The surface this antibody covers is a cluster of helices and a connecting loop on a Fido domain-containing protein from the FCB group of bacteria. It is a mixed patch, with aromatic rings set among asparagines, histidines and charged side chains.

Target sequence: MKNEIQYISFDEVLIVYQKTIEKSGGGFSGIRDKGGIESALNFIQNDLYYPDFIAKLSYLVFRFCSGHFFNDGNKRIALTLGVYFLHKNGHYWASVQFMQRMEAIVYHIAASHIGNDLLHRIIHCIVDCQDFEESLQIKIAHAMAKGELYDETE

Starting antibody Fv: VH: QVQLQQSGPRLVRPSQTLSLTCAISGDSITKYYTFWSWIRQSPSRGLEWLGRTFYYYEWRNKYAVSVESRITVNPDTSRNQFTLQLNSVTPEDTALYYCARAPPDPGDGTLLDYWGQGTLVTVSS VL: QSALTQPASVSGSPGQSITISCTGTSSDIGYGYFVHWYQQHPDKAPKVLLYENSKRASGVSSRFSGSKSGNTASLTISGLQAEDQADYHCQSLFSFSEIVFGGGTKLTVL

Predicted starting complex, target first:
């Protein structure tokens, strides 16, 4: 029997958002870009652009970290949706580890220190439940060090 | 800076194969989730997307339904270029042909951010 | 499949605002795919004007704005200037696979 990918619905995103805002102690923050969320949740399903689960999970994390879909909590929501997407699709061990392994990384995705190619390699290792190889560890360290060397000016 | 330089014959006889080349500088043809596309433009049909290729563990092609039986887009990694081949051409294929790039961000592979200079191809007996 | 529908031409006087519509279907714009806009001057390749519905490309004046609702996207040019005279093309993804363009709109500045 072939398993089809179980996608996250907009209603599930809303549930995750509400729980994230309550836990963070933030005030009521609206959805900033509903159309962007709907677009992301629809486009992730396009196998011609995202042919496998790793590509789809990478897209999900990137868009929710970088898309400015919410007024607050974008990084935490991206992490939670990543865990949920893994769990929903039978990657239970990877889902248990996802929050811990990705917590620092999503900060650097949002800051544009970690790009799509590096993120894909990270996600591949997490889905396969593998430690980061030395060459990957070095690339991650260099990306994070760029954040330390550049002032936060904006 | 990314530049796309087109080359190929400008006159093709009916029933023959139209072949154009797009050479890429300032970027790699295997760049992650970057789509390499062909578009044509004619007064009667405007801009018309023909197809594209990109690399993800293997080369992945998609072509417009209107030409899918006649078109091939071939990447050449060693020369950092890609070609358009359109078989069995007719005068209806007379158009200005462009190659273009679509990166993963912005646009999720749908934004044509850099275009070649254009090649006017005439199909005539 | 069907191209996106744009008016063939639009005109305006310097300083006026004009809007160019781009109407598709539930299989393209209405499905929620991004809409992009390209500006094309005579004898030149198209270049990105707006992307992801409303974002301006680098160097594009804030006089250019975009929106999308339902099956329709709109490009608005405020404070019309002579150099805005060009062809304008909208673009979406169609039916999960193909990039589709509108027929193009020739903007004439009177």
């Amino acid at each position: 029997m072939k398993n089809e990918i179980q996608y996250i619905s907009f209603d599930e995103v809303l549930i995750v958002y509400q729980k994230t805002i309550e836990k963070s102690g933030g005030g009521f923050s609206g959805i900033r870009d509903k159309g962007g969320i709907e677009s992301a949740l629809n486009f992730i399903q396009n196998d011609l652009y995202y042919p496998d689960f790793i590509a789809k999970l990478s897209y999900l994390v990137f868009r929710f970290c970088s898309g400015h879909f919410f007024n607050d909590g974008n990084k935490r929501i991206a992490l939670t949706l990543g865990v949920y997407f893994l769990h929903k699709n039978g990657h239970y061990w990877a889902s248990v580890q996802f929050m811990q392994r990705m917590e620092a990384i999503v900060y650097h995705i949002a800051a544009s220190h970690i790009g799509n190619d590096l993120l894909h390699r990270i996600i591949h290792c997490i889905v396969d439940c593998q430690d980061f190889e030395e060459s990957l560890q070095i690339k991650i360290a260099h990306a994070m060090a760029k954040g330390e060397l550049y002032d936060e000016t904006e | 800076q990314v530049q796309l330089q087109q080359s190929g014959p400008r006159l093709v006889r009916p029933s023959q194969t139209l072949s154009l080349t797009c050479a890429i500088s300032g970027d790699s043809i295997t760049k992650y989730y970057t789509f390499w596309s062909w578009i044509r433009q004619s007064p009667s049909r405007g801009l018309e997307w023909l197809g594209r290729t990109f690399y993800y563990y293997e080369w992945r092609n998609k072509y417009a339904v209107s030409v899918e039986s006649r078109i091939t887009v071939n990447p050449d990694t060693s020369r950092n270029q890609f070609t358009l081949q359109l078989n069995s051409v007719t005068p209806e294929d007379t158009a200005l042909y462009y190659c273009a790039r679509a990166p993963p961000d912005p646009g999720d592979g749908t934004l044509l951010d850099y275009w070649g200079q254009g090649t006017l191809v005439t199909v005539s007996s | 499949q069907s191209a996106l529908t744009q008016p063939a031409s639009v005109s305006g006087s310097p300083g006026q605002s004009i809007t160019i519509s781009c109407t598709g279907t539930s299989s393209d714009i209405g499905y929620g795919y991004f809409v992009h806009w390209y500006q094309q001057h005579p004898d030149k390749a198209p270049k990105v004007l707006l992307y992801e519905n409303s974002k301006r490309a680098s160097g594009v004046s804030s006089r250019f704005s975009g929106s999308k609702s339902g099956n329709t996207a709109s490009l608005t040019i405020s404070g019309l200037q002579a150099e805005d005279q060009a062809d304008y093309h909208c673009q979406s993804l169609f039916s999960f696979s193909e990039i589709v363009f509108g027929g193009g709109t020739k903007l004439t500045v009177l």

Every structure and outcome here is a computational prediction, and none comes from an experiment. H: and L: mark the antibody's heavy and light chains, and target residues have no prefix. Numbering runs sequentially along each chain. Each mutant is compared with the incumbent, the best design up to that point.

What does L:F34L do at the spot where a CDR-L1 phenylalanine grazes the target's S39 and R63? The change is computed to be strongly unfavorable and is dropped. The model cannot place the mutant reliably, so the ring may matter more than its light contact suggests, perhaps by supporting nearby loops.

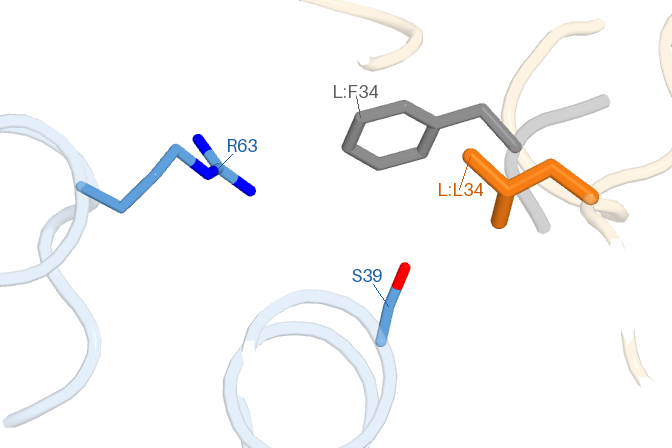
L:F34L beside S39 and R63, with the old side chain in gray, the new one in orange and target residues in blue. Only one of the repeated predictions is pictured each time, with dashes for its possible hydrogen bonds; a bond that most other predictions lack is treated as absent in the text.

How does H:D105E fare, lengthening a CDR-H3 aspartate that rests against F62? By the model, this mutant is far less likely to bind, and the start remains the incumbent. No dependable complex emerges. Since the charge is unchanged, the extra methylene may be more than the site can fit.

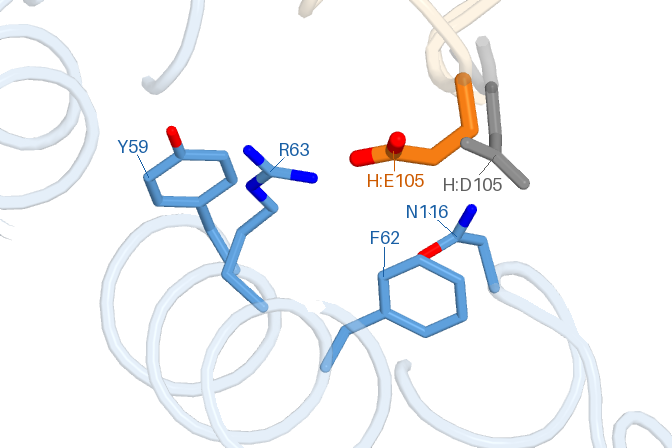
H:D105E among the target's Y59, F62, R63 and N116.

In CDR-H1, H:Y32 lies against N116, D117 and H120, and hydrogen-bonds to that histidine. What follows from H:Y32N? It is predicted to be very harmful and is set aside. The binding geometry becomes uncertain. Asparagine can still form hydrogen bonds, but is probably too small to cover this stretch of helix.

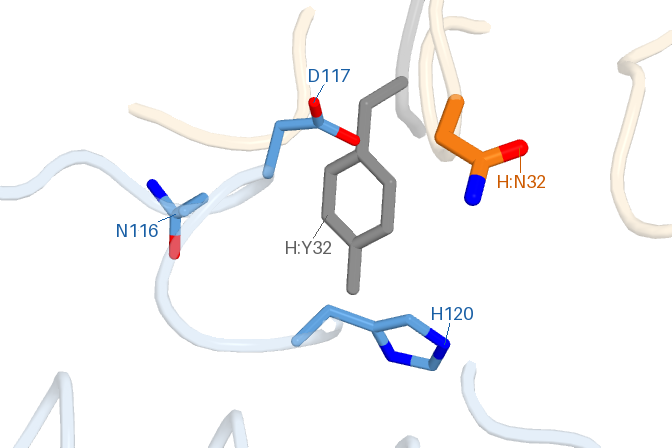
H:Y32N overlaid on the earlier design's pose, with the target's N116, D117 and H120.

And H:Y32F, which removes only the hydroxyl that bonds to H120? This change is computed to be favorable, and the mutant becomes the incumbent. Phenylalanine keeps the contacts with N116, D117 and H120 without the hydrogen bond. The ring seems to be what counts, while the hydroxyl may not repay the cost of leaving water.

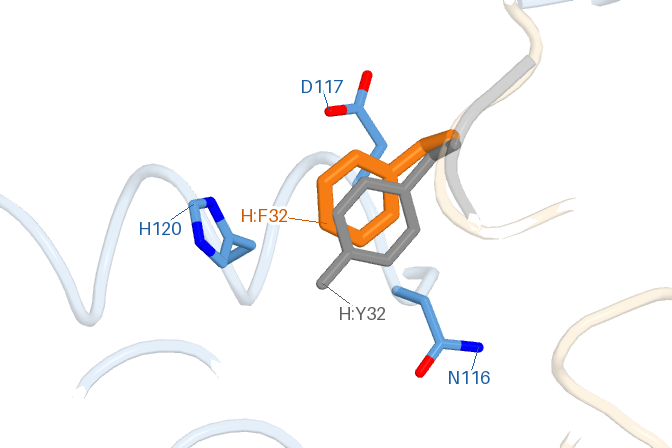
H:Y32F against the target's N116, D117 and H120.

What happens when L:L93Y puts a ring in place of the CDR-L3 leucine nestled against F43 and Y49? Binding becomes much less likely in the model, so leucine stays. With no trustworthy structure to inspect, a reasonable guess is that tyrosine crowds the target's rings.

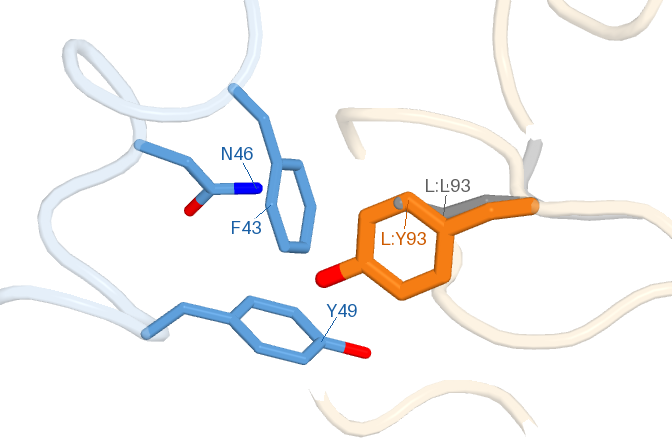
L:L93Y superimposed on the earlier pose, near the target's F43, N46 and Y49.

H:Y56, in CDR-H2, touches P51, D52, A55 and H120, with hydrogen bonds to D52 and H120. How does H:Y56W compare? It is predicted to be severely harmful, and the incumbent stands. The model settles on no clear arrangement. Tryptophan is bulkier and lacks the hydroxyl, and either difference could be responsible.

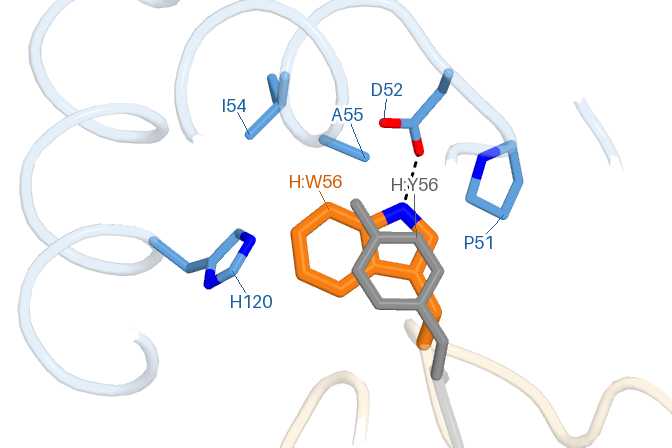
H:Y56W with the target's P51, D52, I54, A55 and H120.

What is the effect of L:S97T, at a CDR-L3 serine that only brushes N46, L48 and Y49? It is predicted to be harmless but no improvement, so it is not carried forward. Threonine settles against L48, a contact apparently too modest to matter.

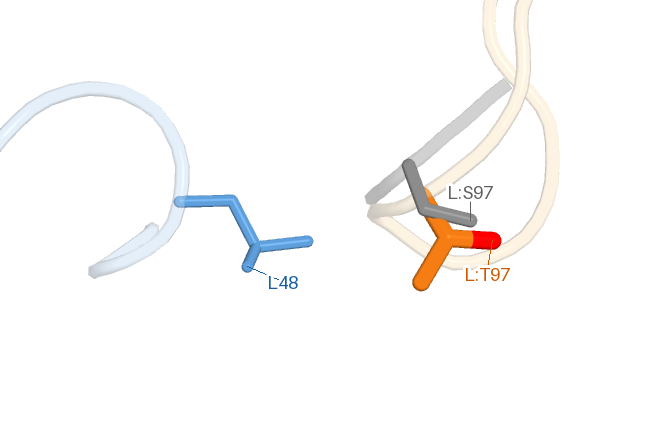
L:S97T next to the target's L48.

H:Y33 in CDR-H1 leans on Y49 and Y50 and hydrogen-bonds to the Y49 backbone. Where does H:Y33W leave things? The mutant is about as likely to bind, by the model, and tyrosine is retained. Tryptophan gives up Y49 and lies against Y50 and A55, while H:F32 loses its N116 contact and bonds to D117 through its own backbone. The gains and losses plausibly cancel.

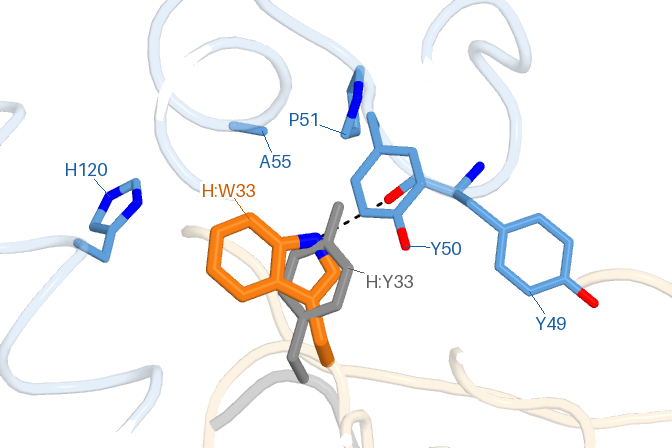
H:Y33W amid the target's Y49, Y50, P51, A55 and H120.

What about H:F32H, which changes the ring covering N116, D117 and H120? The result is computed to be highly unfavorable, and phenylalanine keeps its place. The mutant has no reliable docked position. Taken with asparagine and tyrosine, the smaller, more polar histidine suggests that this site prefers a large, nonpolar ring.

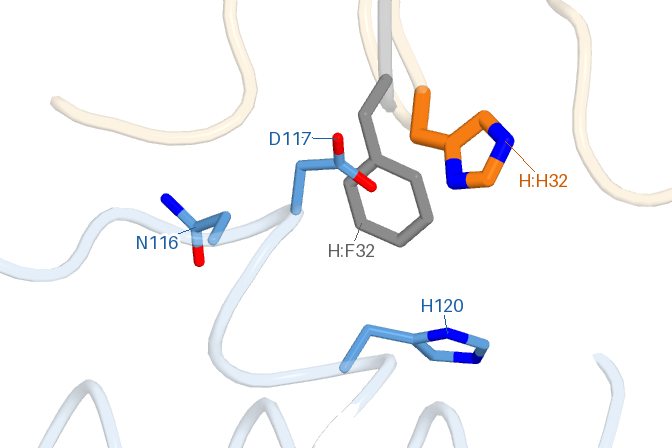
H:F32H placed on the earlier pose, alongside the target's N116, D117 and H120.

L:F96 in CDR-L3 touches N46 and hydrogen-bonds to it through the antibody backbone. What comes of L:F96R? It is predicted to be helpful, and joins H:Y32F in the incumbent. The backbone bond persists while the packing against N46 goes. The contacts do not explain the gain, though arginine may suit a partly exposed position better than phenylalanine.

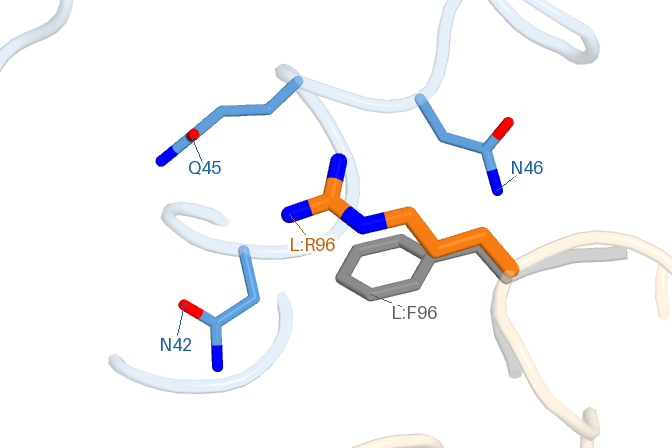
L:F96R near the target's N42, Q45 and N46.

How does the design respond to H:R60I, where a CDR-H2 arginine lies along P51? The model makes it far less likely to bind, so arginine remains. No convincing complex is found. Short, branched isoleucine may fail to reach the proline, or the lost charge may matter.

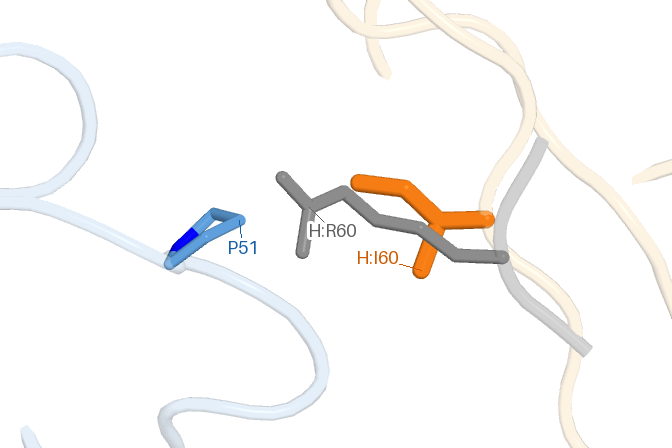
H:R60I beside the target's P51.

Another CDR-H2 arginine, H:R52, hydrogen-bonds to the backbone of L48. What does H:R52L bring? This change is computed to be very unfavorable and is rejected. Its contacts cannot be read with confidence, but a leucine side chain cannot donate a hydrogen bond, which probably costs the antibody an anchor on the target's loop.

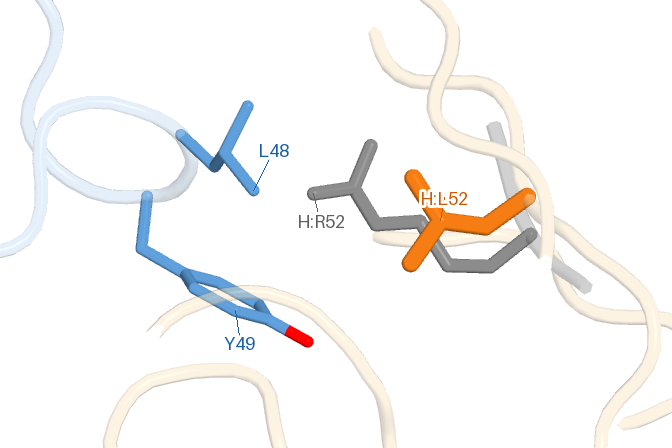
H:R52L with the target's L48 and Y49.

In the incumbent, L:F34 rests on S39. How does L:F34I turn out? It is predicted to do substantial harm, and the ring stays. As with leucine, the antibody's placement is uncertain. Both replacements are hydrophobic, so the position appears to need phenylalanine's size or flat shape.

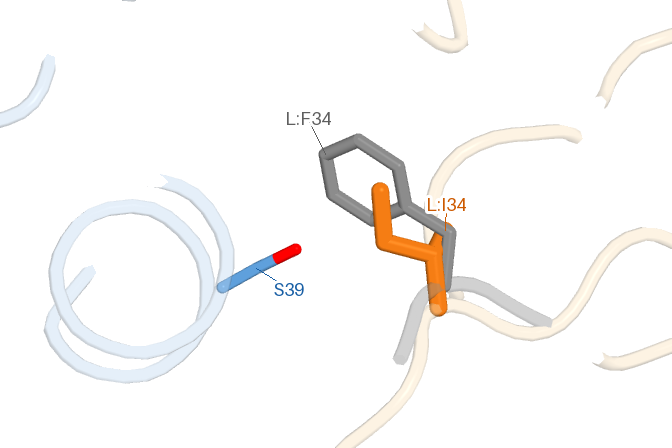
L:F34I mapped onto the earlier pose, with the target's S39.

What of L:F94T, at a CDR-L3 phenylalanine with no lasting target contact? The mutant is more likely to bind, by the model, and takes over as incumbent. Threonine makes no consistent contact either, but L:S97 now hydrogen-bonds to N46 and presses on L48, while L:R96 loses its backbone bond to N46. The benefit may come indirectly, from a shift in the loop.

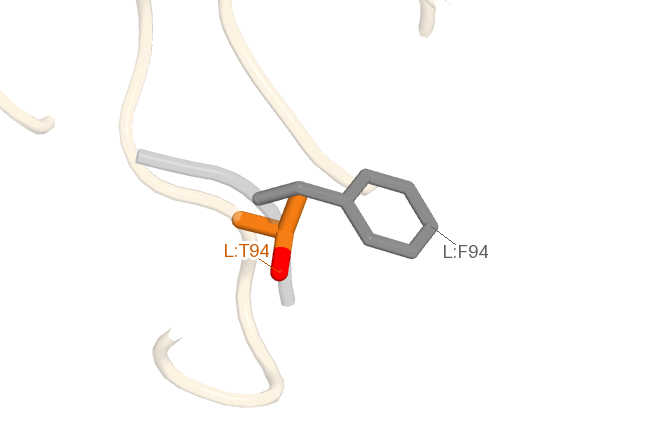
L:F94T, with no target residue close enough to be drawn.

With L:S97 now engaging N46 and L48, what does L:S97T do in this setting? It is again computed to be neutral, and serine is kept. Threonine preserves those contacts and adds Y49, while L:Y31 stops packing against N42, which looks like an even trade.

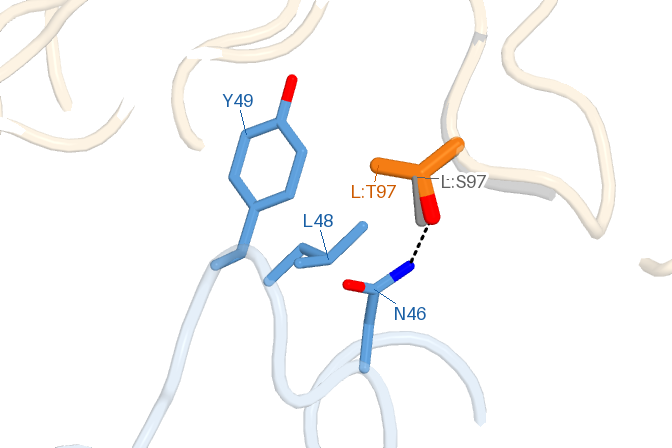
L:S97T among the target's N46, L48 and Y49.

H:Y56 still spans P51, D52, A55 and H120, hydrogen-bonding to D52. What happens when H:Y56K puts a positive charge near that aspartate? The change is predicted to be very harmful and is not adopted. The model offers no credible binding mode. Since tryptophan also fares badly, the site seems to favor tyrosine's particular pairing of ring size and hydroxyl.

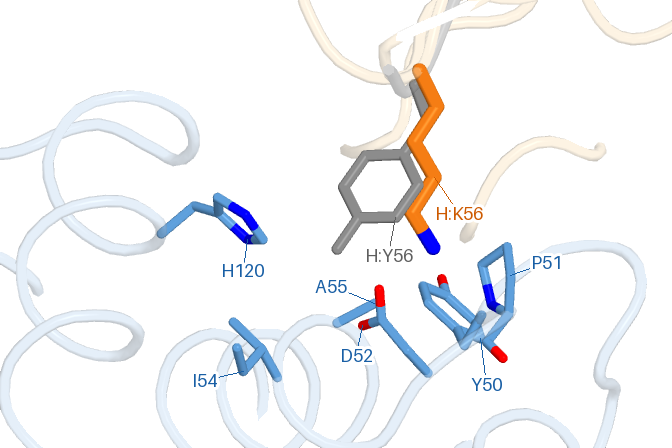
H:Y56K overlaid on the earlier pose, with the target's Y50, P51, D52, I54, A55 and H120.

The best design of the series carries H:Y32F, L:F94T and L:F96R. It is predicted to be far more likely to bind than the start, and its interface is modelled with confidence.

Final sequence: VH: QVQLQQSGPRLVRPSQTLSLTCAISGDSITKFYTFWSWIRQSPSRGLEWLGRTFYYYEWRNKYAVSVESRITVNPDTSRNQFTLQLNSVTPEDTALYYCARAPPDPGDGTLLDYWGQGTLVTVSS VL: QSALTQPASVSGSPGQSITISCTGTSSDIGYGYFVHWYQQHPDKAPKVLLYENSKRASGVSSRFSGSKSGNTASLTISGLQAEDQADYHCQSLTSRSEIVFGGGTKLTVL

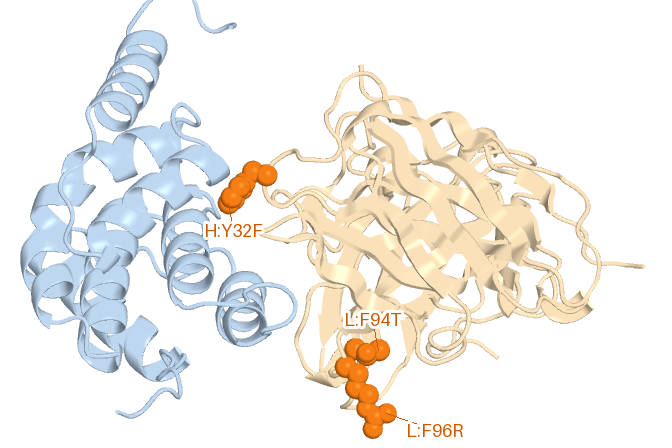
The whole final complex, with the target in pale blue, the antibody in pale orange and side chains that differ from the start as orange spheres.

Against this target, the predictions favor well-fitted rings on the helices: phenylalanine at H:32 over N116, D117 and H120, tyrosine at H:56 by D52 and A55, and phenylalanine at L:34 by S39 and R63. Along the target's loop they favor arginine at H:52 and H:60, with leucine at L:93 against F43 and Y49. The short acid H:D105 touches F62 and, in the final model, forms a salt bridge with R63, as do the untested H:D108 and L:E52.

There is more freedom elsewhere. Threonine at L:94 and arginine at L:96 are preferred to phenylalanine, H:33 accepts tyrosine or tryptophan, and L:97 takes serine or threonine. The changes to avoid, by these predictions, are swapping the fitted rings for smaller or aliphatic side chains, replacing the CDR-H2 arginines with hydrophobic ones, and adding bulk at H:56, H:105 or L:93.